The binder covers a patch of strands and loops on dTDP-3-amino-3,6-dideoxy-alpha-D-galactopyranose 3-N-acetyltransferase, where glycines and hydrophobic side chains lie among polar and charged ones. The structures are predictions, and every verdict on binding is computed from them rather than measured.

Target sequence: MNNIKKTAIIKDSKVGRRTKIWEFANVYGCDIGDDCNIGSYVEVQNDVKIGHRVTISSHAFICSLVTIEDDVFVGHGVTTINDIHPPSYKRTGSKDQWKKTLIKKGAVIGSNATIFPVTIGENAIVGAGAVVTKDVSDNCVVTGNPAKIVNRKST

Starting binder, a minibinder of 63 residues: GEMTIDELRAFLERLFAEGKIPEESAARLREQLDLAREAIAEGLLPPSFVQELKEHIQARMKQ

In silico complex, binder last:
């Protein structure tokens, strides 16, 4: 059984067992696994896939074509981007121009980070407020705007 | 005051000893905390980032 607050909007989505979705979240056209926590005022757009035991903190924006694997923590107000050339209504609105993002198992995305279309490696740490424009390796720490590697697993 | 990275490590080990976090998860979290500790010590992550890591650890607790 999942627990969805009555002021949340859920449309055309699969929501796993024991997943909690808080007030005023807007979730549509996506798949969310078991044991997740979707905070207040979160938007999860169509064609998003979210694994198990994922936390998405309040006010985060998870745009289309984002995949979030198991055990990821997304901080408050995190913004994802899938269109690095915002569409002109005279040129496109086509999803074929949108880019994918993958956030791998166990990664921590600090509050108010901005995530461009990238792959964020397993157990990586994205510092709060970082602007991530390039892939992040497994077990790395990135911070800043643009985000740079500031710590990584000892080789 | 705010929890330090060392106090957060102790918190993780207590949860693991109590059986509240699986061994595989605890192992990954220890490595993450080591990375964060180095970054905090070098002034590259603020000490307050520990709060986000605490929430991450709590989310790994058995349902």
């Amino acid at each position: 059984m999942n627990n969805i607050k009555k002021t949340a909007i859920i449309k055309d989505s699969k929501v796993g067992r024991r997943t909690k979705i808080w007030e005023f979240a807007n979730v549509y056209g996506c798949d969310i696994g078991d044991d997740c926590n979707i905070g207040s005022y979160v938007e999860v757009q169509n064609d998003v896939k979210i694994g198990h035991r994922v936390t998405i903190s309040s006010h985060a924006f998870i745009c289309s074509l984002v995949t979030i694997e198991d055990d990821v923590f997304v901080g408050h107000g995190v913004t994802t981007i899938n269109d690095i050339h915002p569409p002109s209504y005279k040129r496109t609105g086509s999803k074929d121009q949108w880019k994918k993002t993958l956030i791998k198992k166990g990664a921590v995305i600090g509050s108010n980070a901005t995530i461009f279309p990238v792959t964020i490696g397993e157990n990586a740490i994205v510092g709060a407020g970082a602007v991530v424009t390039k892939d992040v390796s497994d077990n790395c720490v990135v911070t800043g705007n643009p985000a740079k590697i500031v710590n990584r697993k000892s080789t | 005051g705010e929890m330090t990275i060392d106090e957060l490590r102790a918190f993780l080990e207590r949860l693991f000893a109590e059986g509240k976090i699986p061994e595989e998860s605890a192992a990954r979290l220890r490595e993450q905390l080591d990375l964060a500790r180095e970054a905090i010590a070098e002034g590259l992550l603020p000490p307050s980032f520990v709060q986000e890591l605490k929430e991450h650890i709590q989310a790994r607790m058995k349902q």

At the start, the binder's second helix sets R28 against target D71 and Q32 against the backbone of G106 and N123. Its third helix lays F49, L53 and H56 around target V108, with E52 reaching S111 and R60 reaching D71. Each round makes one or more substitutions in the baseline, the best binder so far.

Round 1 makes L44K. In a word, the prediction is better. This residue sits in the loop between the second and third helices, and lysine packs against target V150 just as leucine does, while binder E31 gains a contact with target K153. Lysine may suit the site by offering a hydrocarbon stem to the valine and a charged tip to water. L44K enters the baseline.

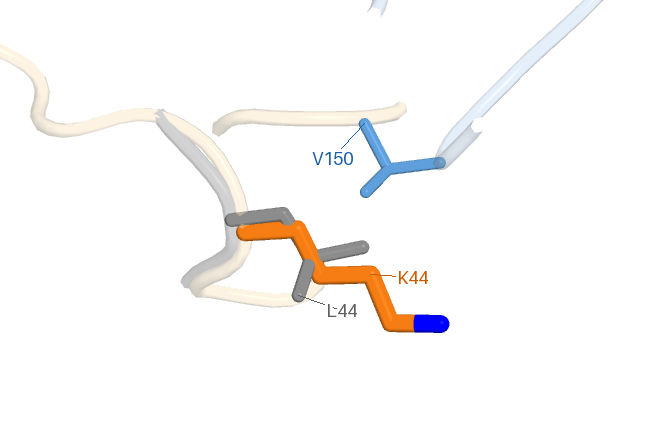
L44K beside target V150, with the old side chain in gray, the new one in orange and the target in blue. Here and below, any dashes link polar atoms that lie close in one sampled model; the text goes by what most predictions agree on, which may be fewer bonds.

Round 2 combines F16V, Q32H and K44E. There is reason to expect that they weaken binding. Position 16, in the first helix, has no steady target contact either way, and E44 still touches target V150. H32 keeps the hydrogen bond to the target backbone at G106 but loses the one at N123, packing on V108 and I125 instead. The missing bond or the charge reversal at 44 could contribute, and the baseline stands.

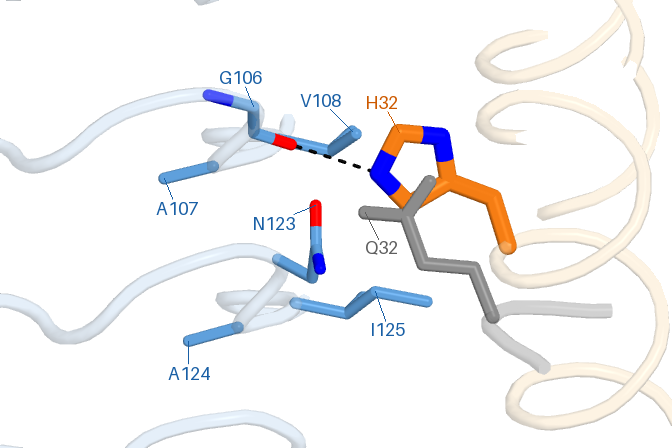
Q32H with target G106, V108, N123 and I125.

Round 3 tries E24A, K44E and E52D. The model reports impaired binding. Position 24, in the second helix, makes no steady contact, and E44 again rests on target V150. The shorter D52 preserves the hydrogen bonds to target S111 but no longer packs on G110 and S111. K44E is shared with the previous round, which makes it a suspect, although neither round isolates it. None of these is kept.

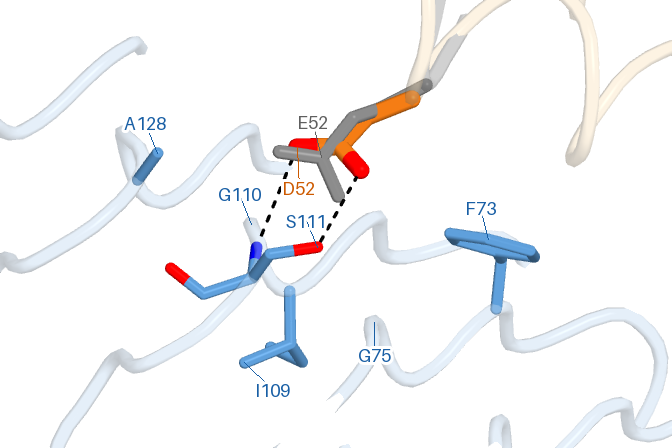
E52D near target G110 and S111.

Round 4 makes R60F. The one-word forecast is worse. Near the end of the third helix, arginine forms a salt bridge with target D71 and hydrogen bonds to the backbone of R53 and D71. Phenylalanine merely packs on D71. A ring with no polar group probably serves this polar site poorly, so R60 stays.

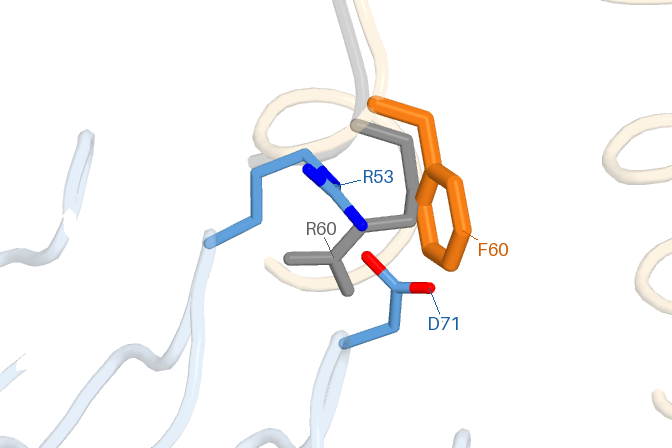
R60F beside target R53 and D71.

Round 5 makes Q32E. Binding can be expected to weaken. Glutamate still packs on target N123 but loses the hydrogen bonds to the backbone of G106 and N123, and binder R28 loses its salt bridge to target D71. Glutamine and glutamate have nearly the same shape, but only the amide can donate hydrogen bonds to backbone carbonyls, which is the likely explanation. Q32 is retained.

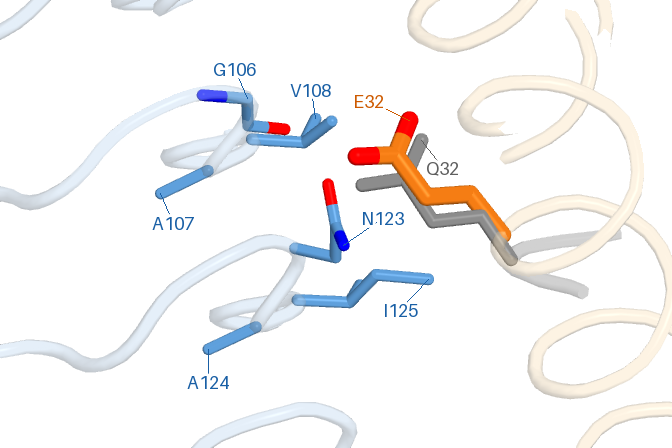
Q32E with target G106, V108, N123 and I125.

Round 6 makes V50A. The model leaves binding essentially unaltered. Neither side chain at this third-helix position makes steady contact with the target. Elsewhere, binder R28 trades its salt bridge with target D71 for one with E122, suggesting that it has more than one workable arrangement. The baseline keeps V50.

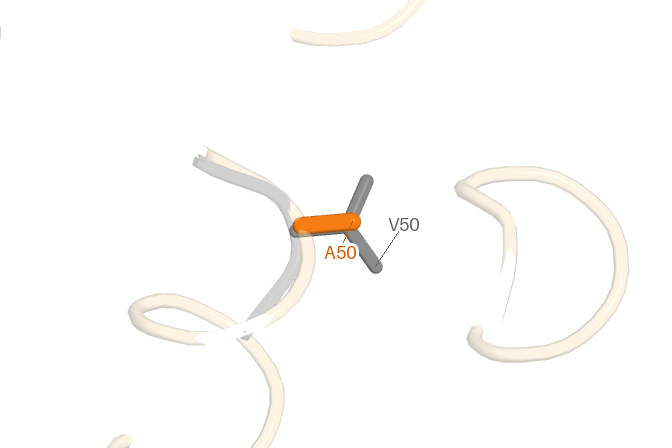
V50A, with no target residue close enough to be drawn.

Round 7 combines F49Y, E52M and L53M, all in the third helix. The prediction, in brief, is far worse. F49 lies across target V108, G110, I125 and G127, whereas tyrosine gains a hydrogen bond to the V126 backbone and loses V108 and G110. M52 packs on target F73 and G110 but gives up the hydrogen bonds to S111, and M53 still touches V108. The new contacts apparently fail to repay the lost ones, though blame cannot be divided. All are discarded.

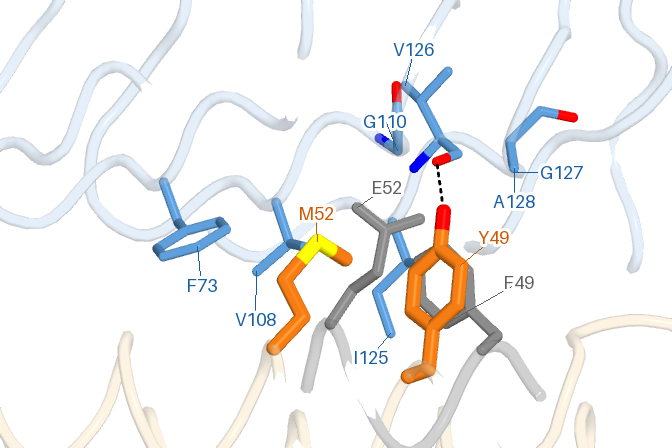
F49Y and E52M with target F73, V108, G110, I125, V126 and G127.

Round 8 makes L35T. Binding is expected to be neither stronger nor weaker. In the second helix, leucine packs on target N139, R152 and K153 and bonds through its backbone to N151. Threonine retains only K153, while binder A39 gains contact with target V141. This edge of the interface seems tolerant of a smaller, more polar residue, but L35 stays.

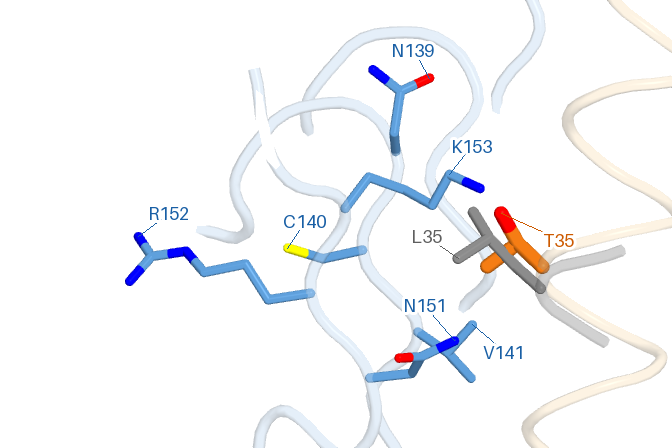
L35T with target N139, N151, R152 and K153.

Round 9 tries E38P, E52V and R60P. The model shows severely impaired binding. P38, in the second helix, loses glutamate's hydrogen bond to target N151. V52 exchanges the bonds to target S111 for packing on F73, and P60 has no steady target contact. Proline also lacks the backbone NH that a helix uses, so damage to the fold may compound these losses. The baseline is unchanged.

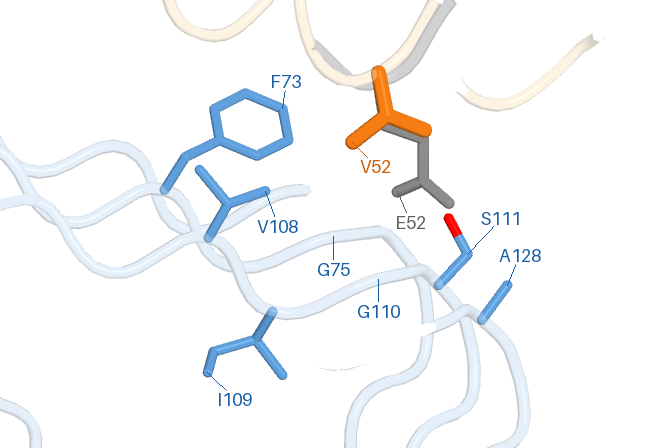
E52V with target F73, G110 and S111.

Round 10 combines R28N, E38Q and L53Y. The forecast comes down to far worse. N28 packs on target N123 but has no salt bridge to D71, and Q38 only grazes N151. Y53 contacts target V108 as leucine does, yet binder F49 loses its packing on target G110 and G127. Any of these changes could matter, and the set is dropped.

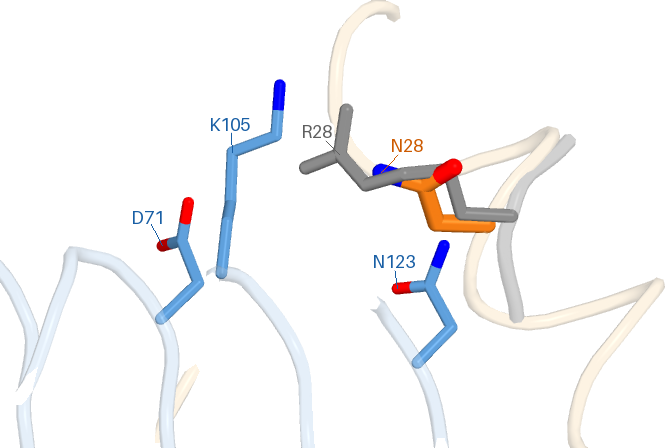
R28N with target D71, K105 and N123.

Round 11 makes L53F. There is reason to expect much weaker binding. Phenylalanine still packs on target V108, but binder F49, one helical turn away, again loses target G110 and G127. A ring at 53 probably crowds F49 out of its close fit against the glycines. This single substitution suggests that L53Y could account for much of the previous result. L53 remains.

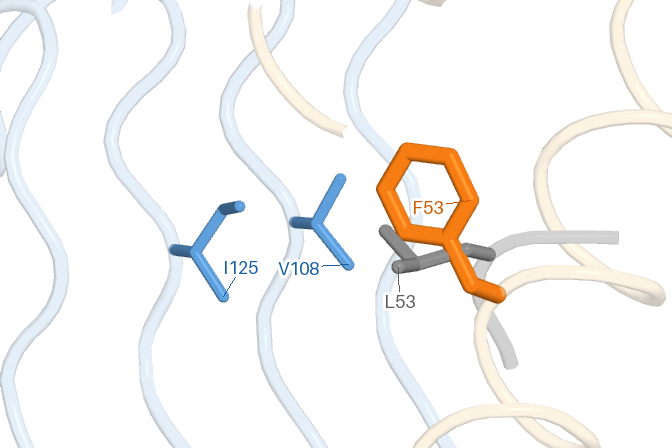
L53F beside target V108 and I125.

Round 12 tries P22I, R28N and Q32N. The model indicates improved binding. In the loop before the second helix, I22 packs on target R53, where proline has no steady contact. N28 replaces the salt bridge to target D71 with a hydrogen bond, packs on G106, and removes a positive charge from beside K105. N32 keeps the backbone bonds to target G106 and N123 and packs on V108.

Binder S25 also gains hydrogen bonds to target R53 and D71. The shorter amides may let this end of the helix settle closer, but no substitution can be credited alone. All three join K44 in the baseline.

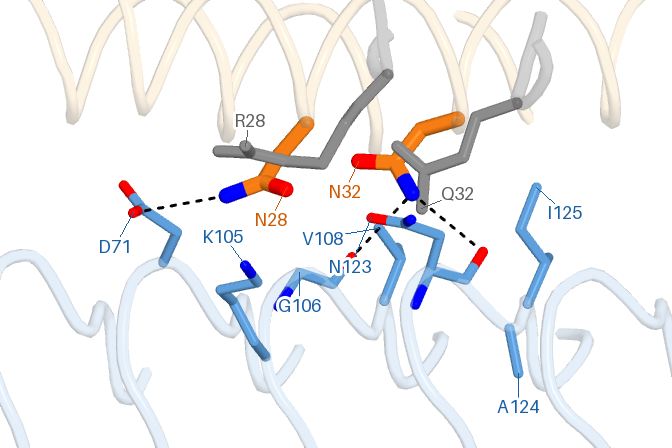
Q32N and R28N with target D71, K105, G106, V108 and N123.

Round 13 combines N28K, A39Q and E55D. Put in a word, the prediction is worse. K28 touches target D71 without asparagine's hydrogen bond, and Q39, in the second helix, packs on V141 and N151 as alanine does. D55, in the third helix, keeps target F73 but loses the hydrogen bond to H76. The newly gained contacts of binder I22 and S25 also disappear, which may be part of the cost. Nothing is carried forward.

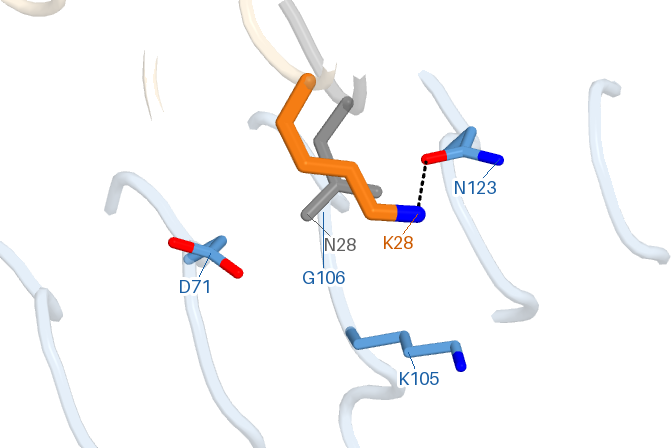
N28K with target D71, K105, G106 and N123.

Round 14 makes E2R. No real change in binding is expected. This residue lies in the binder's N-terminal loop and makes no steady target contact with either charge, which probably explains the indifference. E2 stays.

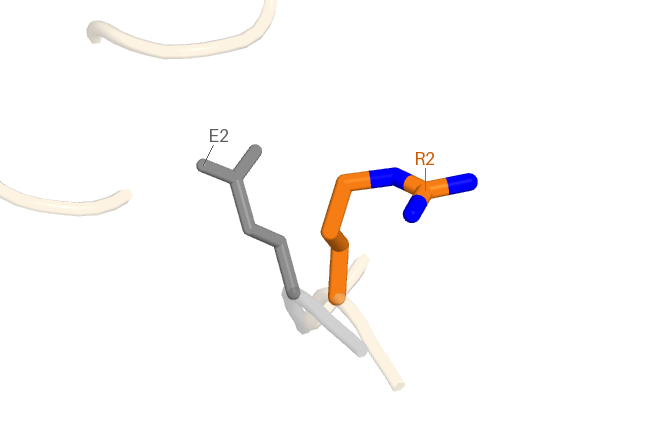
E2R, with no target residue near enough to show.

Round 15 tries N28Y, N32H and K44E. Modelled binding is greatly impaired. Y28 packs on target D71 without a hydrogen bond, H32 bonds to the backbone of G106 but not N123, and E44 stays on V150. Binder I22 and S25 again lose their hold on the target. The rings may disturb the polar network along the second helix, although the charge reversal at 44 clouds that reading. The baseline holds.

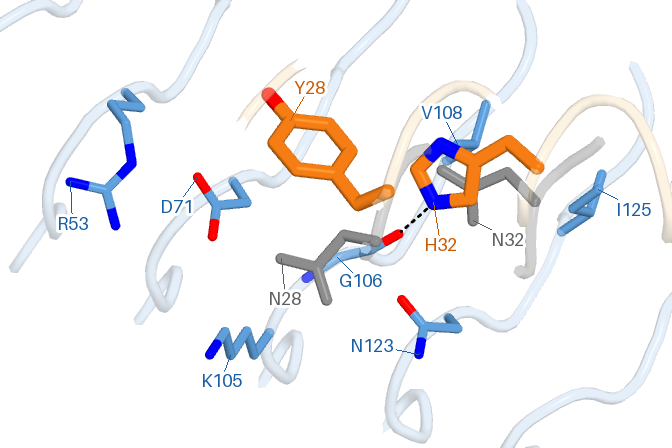
N32H and N28Y with target R53, D71, G106, V108 and N123.

Round 16 makes R60Y. The computed verdict is neutral. In this baseline, R60 hydrogen-bonds to target T55 and the backbone of D35 and R53, and packs on R53. Tyrosine keeps that packing and bonds to target D71, while binder N28 loses its own bond to D71. The hydroxyl may explain why tyrosine is tolerated where phenylalanine is not, though the two are tested on different baselines. R60 is kept.

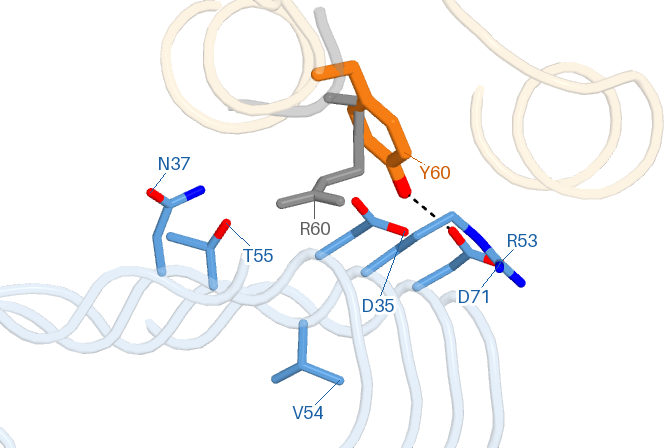
R60Y with target D35, R53, T55 and D71.

Round 17 makes N28R. There is reason to expect about the same binding. The restored arginine gives up the hydrogen bond to target D71 but bonds to N123 and forms a salt bridge with E122, perhaps offsetting its closeness to the positive K105. Asparagine at 28 therefore seems inessential to the gain in round 12, though it stays in the baseline.

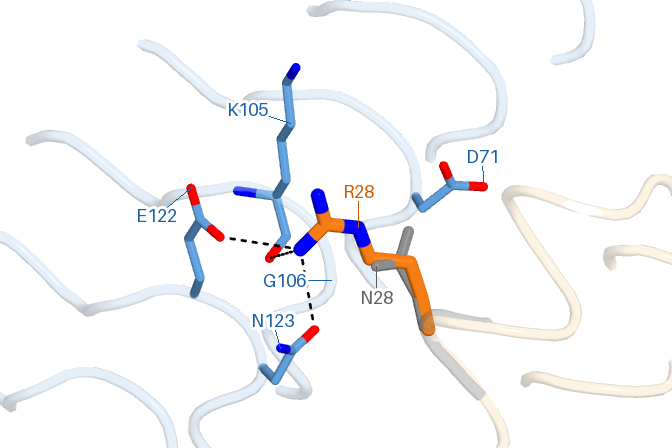
N28R with target D71, K105, G106, E122 and N123.

Round 18 combines A36L, L45N and F49V. The model returns sharply impaired binding. Position 36, in the second helix, only brushes target I125 either way, and loop position 45 makes glancing contacts before and after. V49 keeps target I125 and G127 but loses V108 and G110, and binder K44 leaves target V150. Valine is plausibly too small for the patch, but the other substitutions could also disturb the binder's own packing. None is adopted.

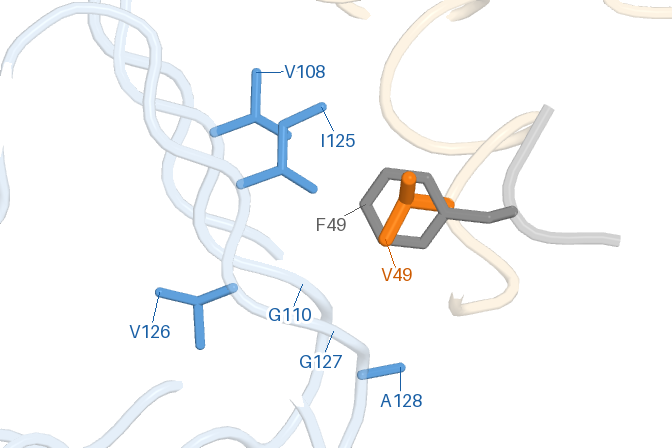
F49V with target V108, G110, I125 and G127.

Round 19 tries N28L, A39L and E52R. In short, the prediction is far worse. The variant cannot be placed on the target with confidence, so its contacts are unknown. Leucine cannot reproduce the hydrogen bond from N28 to target D71, L39 adds bulk where alanine meets V141 and N151, and R52 reverses the charge facing S111. Any of these might be responsible, and the baseline stands.

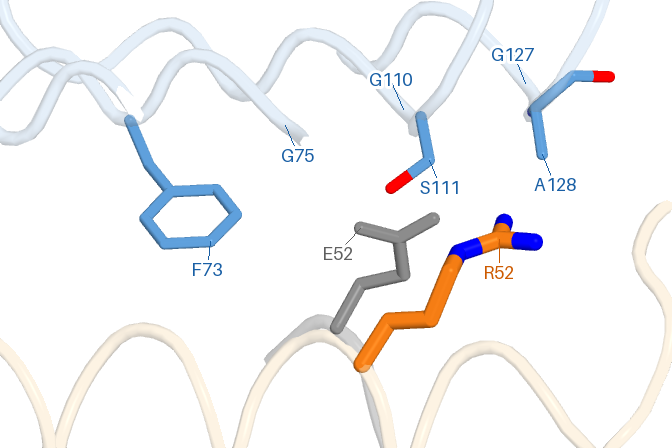
E52R near target G110 and S111, with the variant laid onto the baseline's pose.

The best design is the one from round 12, carrying P22I, R28N, Q32N and L44K. It is predicted to bind far better than the starting binder, and its modelled interface is confident.

Final binder: GEMTIDELRAFLERLFAEGKIIEESAANLRENLDLAREAIAEGKLPPSFVQELKEHIQARMKQ

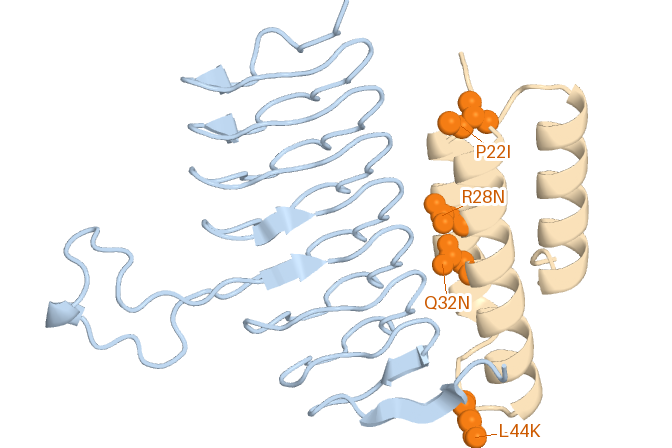
The final complex, with the target in pale blue, the binder in pale orange and the side chains that differ from the start as orange spheres.

The predictions favor a close hydrophobic fit over target V108, G110, I125 and G127, supplied by phenylalanine at binder position 49 with leucine beside it at 53. Around that center they favor polar side chains: an amide at 32 for the backbone of target G106 and N123, asparagine or arginine at 28 near D71, and arginine or tyrosine at 60 near R53. Glutamate at 52, facing target G110 and S111, also looks worth keeping, although it is never changed alone. Lysine is preferred to leucine at 44, against target V150, and the best design adds I22 against target R53, supported by hydrogen bonds from binder S25. Binder positions 2, 35 and 50 appear more forgiving.

The clearest things to avoid are an aromatic ring at 53, glutamate at 32 and phenylalanine at 60. Replacing F49, putting histidine at 32 or glutamate at 44, and placing prolines in the helices are also disfavored, on the weaker evidence of combined substitutions.